The binder covers a surface of bacterial very short patch repair endonuclease that has two parts. One is an arginine-rich helix and its flanking loops, with aliphatic side chains lying among the charges. The other is a cluster of aromatic residues beside a loop with exposed backbone. All structures and effects on binding described here come from computation rather than measurement, and they may be mistaken.

Target sequence: MKNSPVPEPRDPLTPQQRSERMSRIRSRDTKPEMCIRRLVHGMGYRYRLHRRGVPGTPDLVFSSRKKVIFVHGCFWHLHGCTHYKMPQTRREFWLKKLEANVQRDQRVLLELANLGWESLVIWECELRDVASLRNRIVDFLGSASKKRDTGKK

Starting binder: QDFKDYFKSFEEALEFAEELYELLEDIVQELPDAGGEDLREFYKDFREFLSEFEEAYEKNDEEALDDFAMMLSFLLEEFLDKLDRYENQ

The two are predicted to dock like this:
């Protein structure tokens, strides 16, 4: 125990205060997967957030194309890019926690491939170059359709 | 990614962390006896994180503060994910 004093109890937030605080907190969540979801939608592709039988909980699932996209936070998935530093504080703790994520990522990609799914990984740091992302998405998914796709089998 | 994508200063980051802690405290107090174990565990870990962040701030330990502010953005993501899963049970 860090020997910090136990905080004194405080009055609970009122329902209105809680709602307002929750709203401010959610507004600071800059989820990289949401950026990609908006980009892909704006490019004319349709996707699902979840599909039974698809391992790894991909961020976007393109069922008719049998393709998935993962959006990886560079810290959480140990990208190794120069854009993010590993914290020096409690370094061993963080490395152990994060190495398990990497091993799971590798296993999931193999599982998907064995099931006939193609996967694209987009890293958080790559969001800085939207033009490059657009090109990679088109190359990966192929042309978008302006008509509703009635399910090409 | 560095902390300036989310916060203008270490003071702002710490204030946000304290606001998040207060919200967590209220949420955990309302949890039923069964269920919500992920949120209770997160709350305990976040309390320790905040204590260390506050200590680094008092010491003006800029290297540690940089680490804590960066970790805060990741902990926010984890909190919201756990909360969404709990609420969508």
């Amino acid at each position: 125990m860090k020997n910090s004093p136990v905080p004194e109890p405080r009055d609970p937030l009122t329902p209105q205060q809680r709602s307002e605080r929750m709203s401010r907190i959610r507004s600071r969540d800059t989820k990289p997967e949401m950026c990609i979801r908006r980009l892909v939608h704006g490019m004319g592709y349709r996707y699902r957030l979840h599909r039974r039988g698809v391992p790894g909980t991909p961020d976007l699932v393109f069922s008719s194309r049998k393709k998935v996209i993962f959006v990886h936070g560079c810290f959480w998935h140990l990208h190794g890019c120069t854009h993010y530093k590993m914290p020096q504080t409690r370094r061993e703790f963080w490395l152990k926690k994060l190495e398990a994520n990497v091993q799971r990522d590798q296993r999931v990609l193999l599982e998907l491939a064995n099931l006939g799914w193609e996967s694209l990984v987009i890293w958080e740091c790559e969001l800085r170059d939207v033009a490059s992302l657009r090109n990679r998405i088109v190359d990966f998914l192929g042309s978008a359709s302006k008509k509703r796709d009635t399910g090409k089998k | 990614q560095d902390f300036k994508d989310y916060f203008k200063s270490f003071e702002e980051a710490l204030e946000f962390a304290e606001e998040l802690y207060e919200l967590l405290e209220d949420i955990v107090q309302e949890l039923p006896d069964a269920g919500g174990e992920d949120l209770r565990e997160f709350y305990k870990d976040f309390r320790e994180f905040l204590s260390e962040f506050e200590e680094a701030y008092e010491k003006n330990d800029e290297e540690a503060l940089d680490d804590f502010a960066m970790m805060l953005s990741f902990l926010l993501e984890e909190f919201l994910d756990k909360l969404d899963r709990y609420e969508n049970q």

The binder has three helices. Helix 1 lays acidic side chains along target Arg10, Arg18, Arg21, Arg24 and Arg28. Helix 3 runs from the target's Pro87–Thr89 loop, past Trp94 and Trp76, to Met22 and Arg26, while helix 2 meets the edge of the site at Arg90. Each variant is built on and compared with the template, the best design so far, which is initially the starting binder.

Glu48Lys, in helix 2, reduces predicted binding. The glutamate only grazes target Arg90, and the variant cannot be placed reliably on the target, so there are no new contacts to inspect. A lysine near that arginine may be repelled, but this is an inference from charge alone.

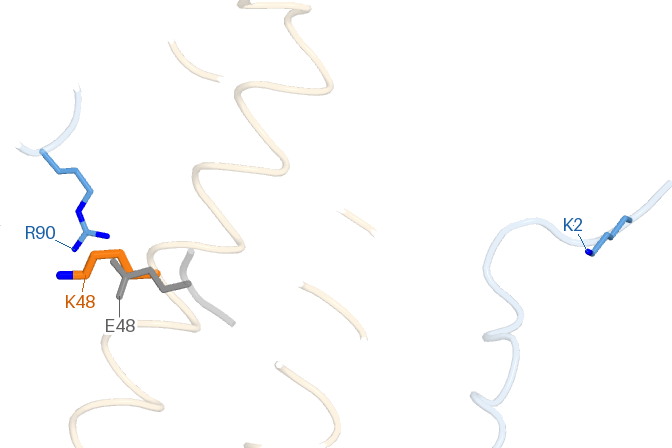
Glu48Lys near target Lys2 and Arg90, with the old side chain in gray, the new one in orange and target residues in blue. Throughout, dashed lines are the polar contacts of just the one model drawn; a bond that most other predictions lack is treated as absent in the text.

With Glu22Gln, in helix 1, predicted binding is essentially unchanged. The glutamate forms a salt bridge with target Arg21 and meets Arg10 through packing and a backbone hydrogen bond. Glutamine hydrogen-bonds to Arg21 and rests against Arg10 and Leu13, so a neutral polar group of the same length seems an adequate stand-in. The template keeps Glu22.

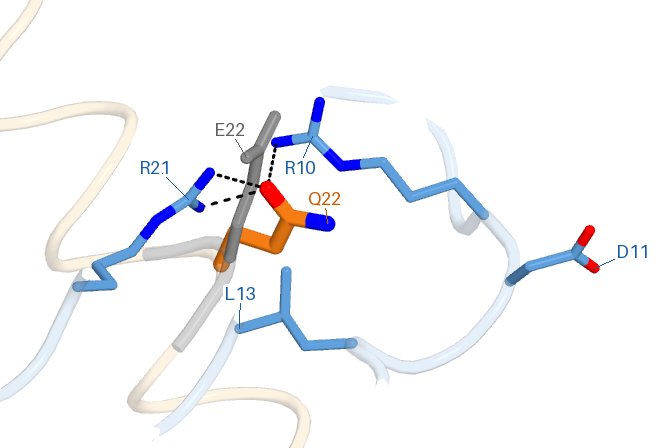
Glu22Gln with target Arg10, Leu13 and Arg21.

Glu25Tyr, a turn further along, also makes no appreciable difference to predicted binding. The salt bridge to target Arg10 gives way to ring packing against Glu8 and Pro9. Binder Glu22 and Asp26 lose Arg10 too, but Asp26 pairs with target Arg18, and binder Tyr21 reaches target Val6 and Pro9. Gains and losses apparently cancel, and the substitution is not kept.

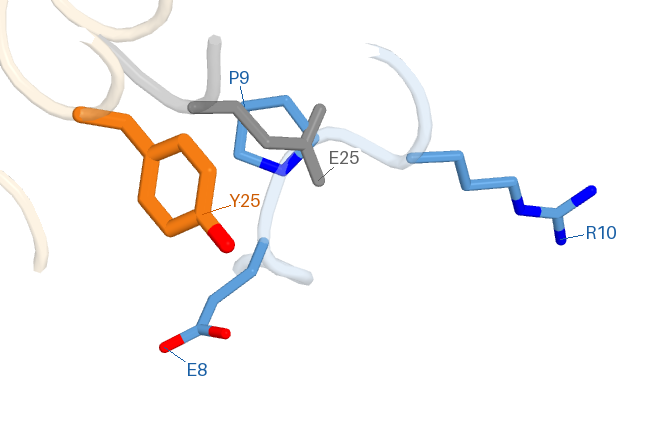
Glu25Tyr beside target Glu8, Pro9 and Arg10.

Phe16Leu, in helix 1, is predicted to stabilize the complex. Phenylalanine lies against target Ile25 and Arg28, whereas leucine touches only Arg28. Around it, binder Leu76 moves from Arg28 to Ile25 and binder Phe79 gains target Met22 and Ile25, although binder Leu23 loses Ile25. The smaller side chain may let helix 3 settle onto this hydrophobic patch. This variant becomes the template.

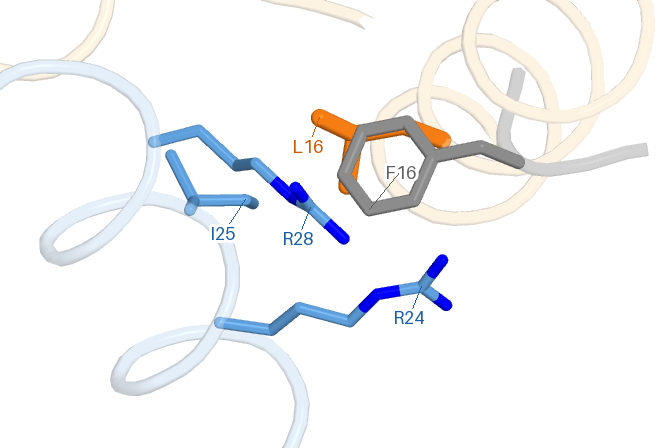
Phe16Leu with target Arg24, Ile25 and Arg28.

Met71Gln, in helix 3, greatly improves predicted binding. In the template, methionine simply leans on target Trp94. Glutamine keeps that contact, adds Pro87, and hydrogen-bonds to Thr89, including its backbone, as well as to Arg90 and Trp94. Binder Phe74 also gains packing with Trp94, and binder Glu22 with target Arg21. An amide both donates and accepts hydrogen bonds, so it probably satisfies polar groups here that methionine cannot. Gln71 is carried forward.

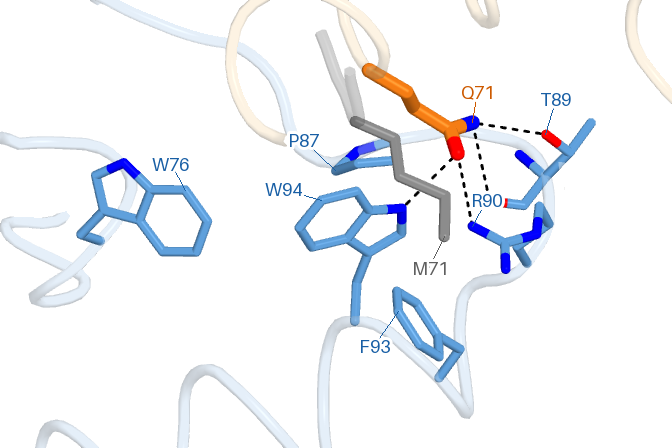
Met71Gln among target Pro87, Thr89, Arg90 and Trp94.

Back in helix 1, Glu22Leu is predicted to destabilize the complex and is set aside. Where glutamate holds target Arg10 and Arg21, leucine finds no lasting partner. Binder Glu19 also loses its backbone hydrogen bond to Arg21, and binder Asp26 lets go of target Arg10 and Pro12. Since glutamine is tolerated, the cost probably comes from losing the polar tip more than the charge.

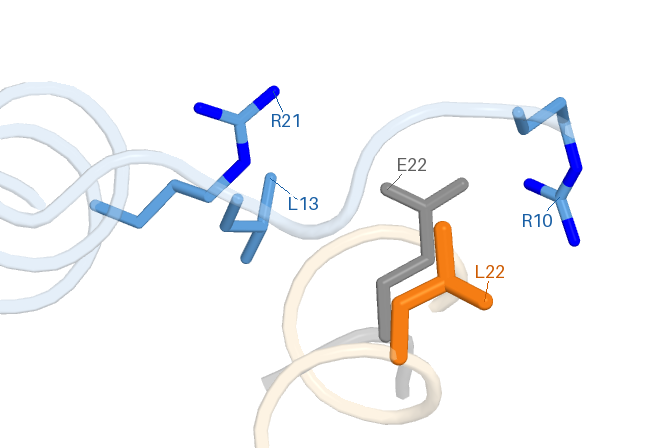
Glu22Leu with target Arg10, Leu13 and Arg21.

Glu78Arg, in helix 3, sharply reduces predicted binding. Glutamate sits against target Trp76 and Lys97 and forms a salt bridge with the lysine; arginine retains only Trp76. Despite some new contacts elsewhere, binder Gln71 loses its bond to the target Thr89 backbone, and binder Phe74 comes off target Trp94. The charge reversal likely repels Lys97 and unsettles the neighbouring interface. Glu78 stays.

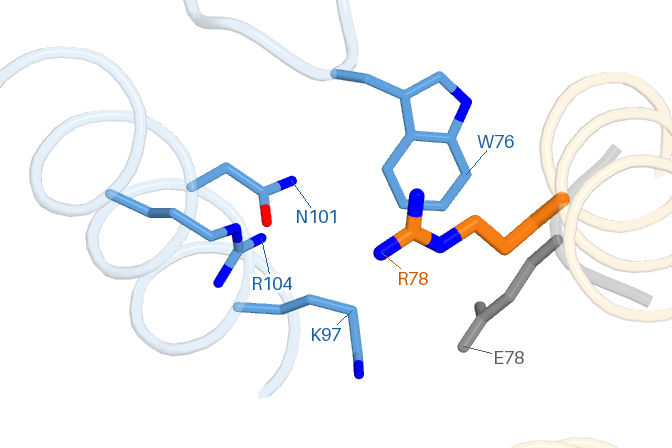
Glu78Arg with target Trp76, Lys97, Asn101 and Arg104.

Ser73Lys and Leu83Tyr, made together in helix 3, improve predicted binding. Serine has no persistent contact, while the longer lysine reaches target Tyr84. At binder position 83, tyrosine lies against target Met22 just as leucine does. Added packing is a plausible explanation, but neither substitution is tested alone, so the credit cannot be divided. Both enter the template.

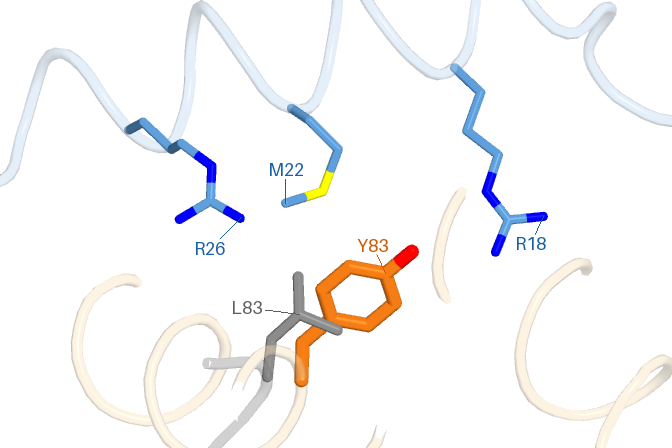
Leu83Tyr with target Arg18, Met22 and Arg26.

The combination of Leu23Phe and Asp67Asn is predicted to destabilize the complex severely. In helix 1, Leu23 nestles among target Leu13, Arg18 and Met22. In helix 3, Asp67 rests on target Pro87 and Gln88 and hydrogen-bonds to the Gln88 and Thr89 backbone and the Thr89 side chain. The variant has no dependable modelled position. The ring may be too bulky, or asparagine a poorer acceptor for the loop, or both. Neither is retained.

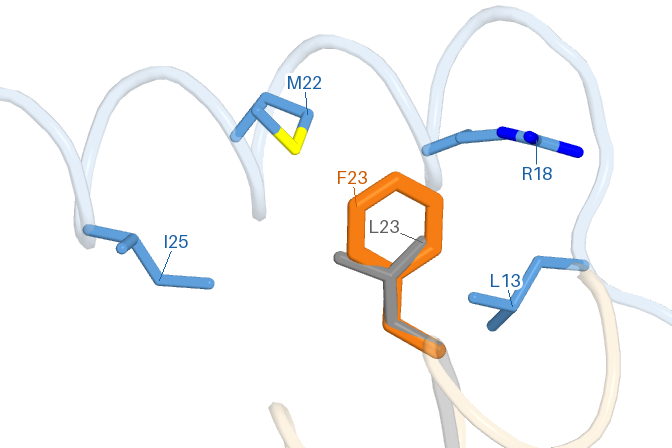
Leu23Phe, with the variant laid onto the earlier design's pose, among target Leu13, Arg18, Met22 and Ile25.

With Glu30Thr, in helix 1, predicted binding is reduced. Glutamate forms a salt bridge with target Arg18, which the short, neutral threonine scarcely reaches. Binder Asp26 picks up Arg18 and target Leu13, but binder Phe7, Glu19 and Glu22 lose contacts with target Arg28, Arg21 and Arg10, respectively. The long acid seems to help align the helix with the arginines, and it remains in the template.

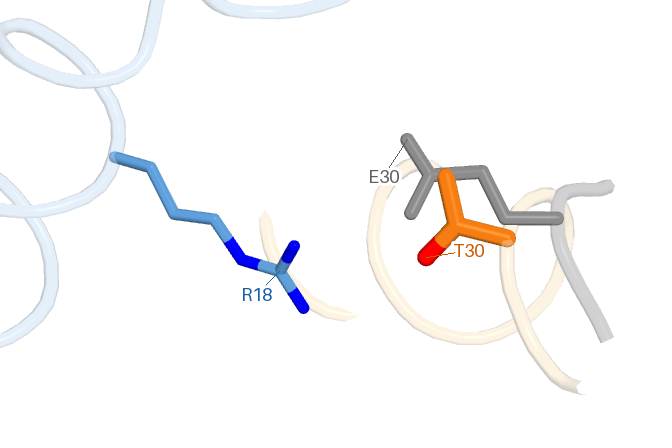
Glu30Thr beside target Arg18.

Asp26Glu leaves predicted binding about where it is. Both acids, projecting from helix 1, touch target Pro12 and hydrogen-bond to the Leu13 backbone. The longer one also packs against Leu13 and switches its salt bridge from Arg10 to Arg18, while binder Glu22 loses its backbone hydrogen bond to Arg10. This looks like an even trade, and the template keeps aspartate.

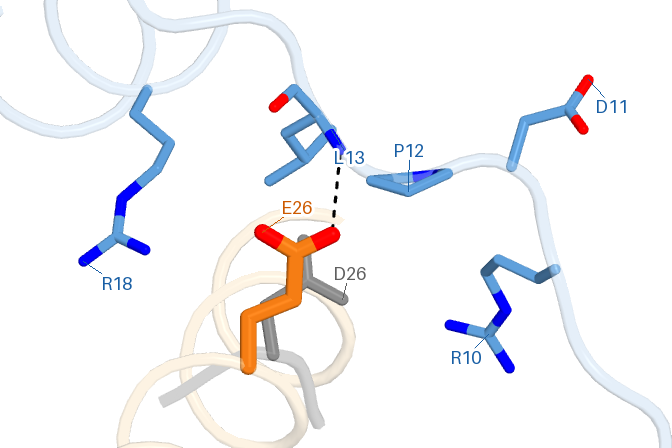
Asp26Glu with target Arg10, Pro12, Leu13 and Arg18.

Glu77Tyr, in helix 3, brings a large reduction in predicted binding. The glutamate sits near the like charge of target Asp29, but it also hydrogen-bonds to Trp76. Tyrosine packs against both without making that bond, and binder Phe74 loses target Tyr84. The missing bond or the added bulk presumably outweighs any relief from repulsion, so an awkward-looking charge pair is not always worth removing. Glu77 is retained.

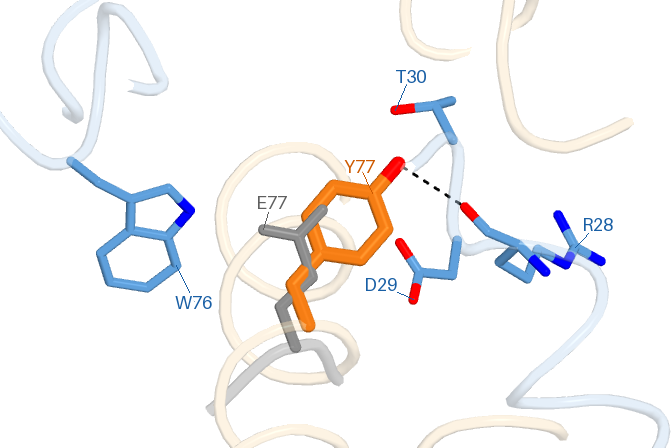
Glu77Tyr near target Asp29 and Trp76.

When Glu19Asp accompanies Asp26Glu in helix 1, predicted binding is effectively unchanged. Asp19 preserves the glutamate's contacts with target Arg21 and Arg24 and adds a salt bridge to Arg21. Glu26 holds target Pro12 and Leu13 but lacks the aspartate's bridge to Arg10. Flexible arginines may accommodate acids of either length at these positions. The template stays as it is.

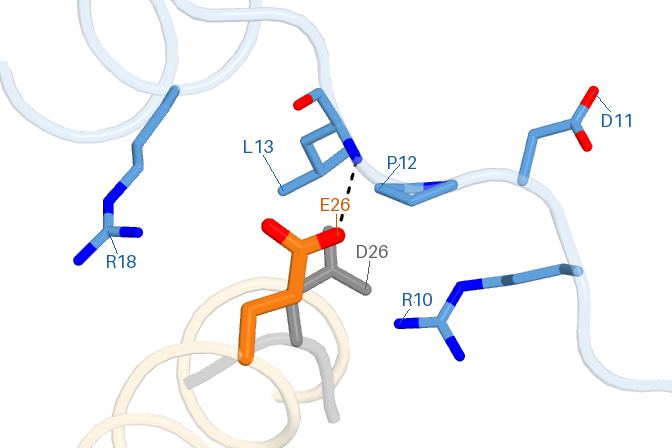
Asp26Glu in the paired variant, with target Arg10, Pro12, Leu13 and Arg18.

Phe74Ser is predicted to destabilize the complex strongly. From the middle of helix 3, phenylalanine contacts target Phe75, Trp76, Tyr84 and Trp94, whereas serine reaches only Phe75 and Trp76. Binder Met70 and Glu78 also lose packing with target Pro87 and Lys97, respectively. A small hydroxyl-bearing side chain probably leaves the aromatic cluster underfilled, and the template keeps its ring.

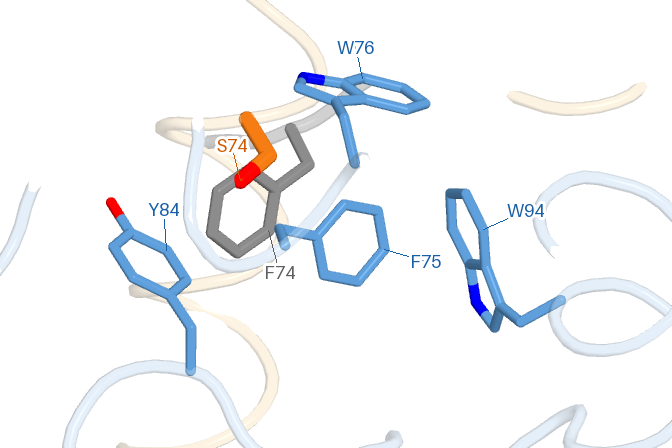
Phe74Ser among target Phe75, Trp76, Tyr84 and Trp94.

Glu22Asn reduces predicted binding and is not adopted. In place of the glutamate's hold on target Arg10 and Arg21, asparagine merely brushes Leu13 and Arg21, and binder Asp26 loses its salt bridge to Arg10. Asparagine is a methylene shorter than the glutamine tolerated in an earlier template, which suggests that this position needs reach as well as polarity.

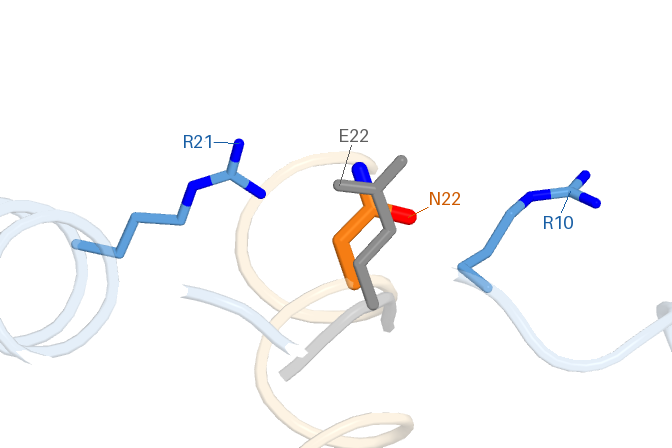
Glu22Asn with target Arg10 and Arg21.

Leu16Gln has no clear effect on predicted binding. Leucine rests against target Arg28, while glutamine only skims Arg24 and Arg28. Binder Leu20 loses target Ile25, and binder Leu76 loses Arg28. The contacts do not explain why these losses cost so little, though the result fits the idea that being slimmer than phenylalanine matters most here. Leu16 stays.

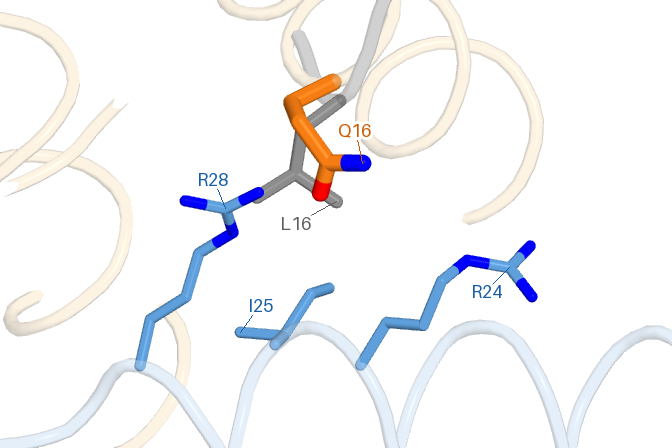
Leu16Gln with target Arg24, Ile25 and Arg28.

The best design overall carries Phe16Leu, Met71Gln, Ser73Lys and Leu83Tyr. Its predicted binding is greatly improved over the start, and its interface is modelled with confidence.

Final binder: QDFKDYFKSFEEALELAEELYELLEDIVQELPDAGGEDLREFYKDFREFLSEFEEAYEKNDEEALDDFAMQLKFLLEEFLDKYDRYENQ

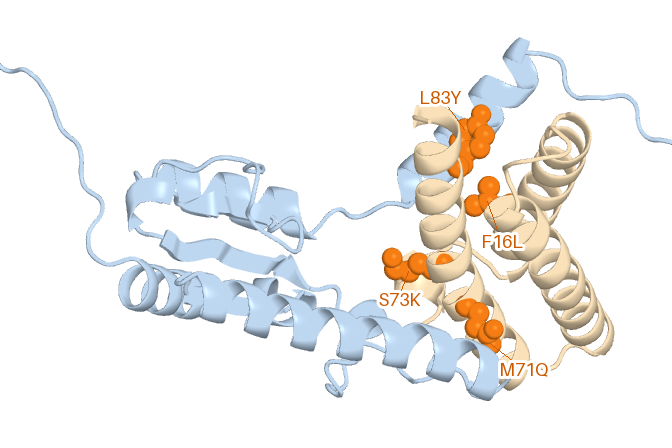
The whole final complex, with the target in pale blue, the binder in pale orange and the side chains that differ from the start as orange spheres.

Against the target's aromatic cluster and adjoining loop, the predictions favor a large ring at binder position 74 surrounded by well-placed polar groups: glutamine at 71 for target Thr89 and Trp94, glutamate at 77 for Trp76, and glutamate at 78 for Lys97. Serine at 74, tyrosine at 77 and arginine at 78 are each strongly disfavored. Binder Lys73 and Tyr83 are favored as a pair, while Leu23 and Asp67 are best left alone, on the evidence of their joint replacement.

Along the arginine-rich helix, the predictions favor an acidic binder face with enough reach: glutamate or glutamine at 22 over leucine or asparagine, and glutamate over threonine at 30. Binder positions 19 and 26 accept either acid, and 25 tolerates tyrosine. Position 16 does better with a side chain slimmer than phenylalanine, apparently leaving room for helix 3 to cover target Met22 and Ile25. Even at the rim of this basic surface, the predictions argue against a lysine at binder position 48, beside target Arg90.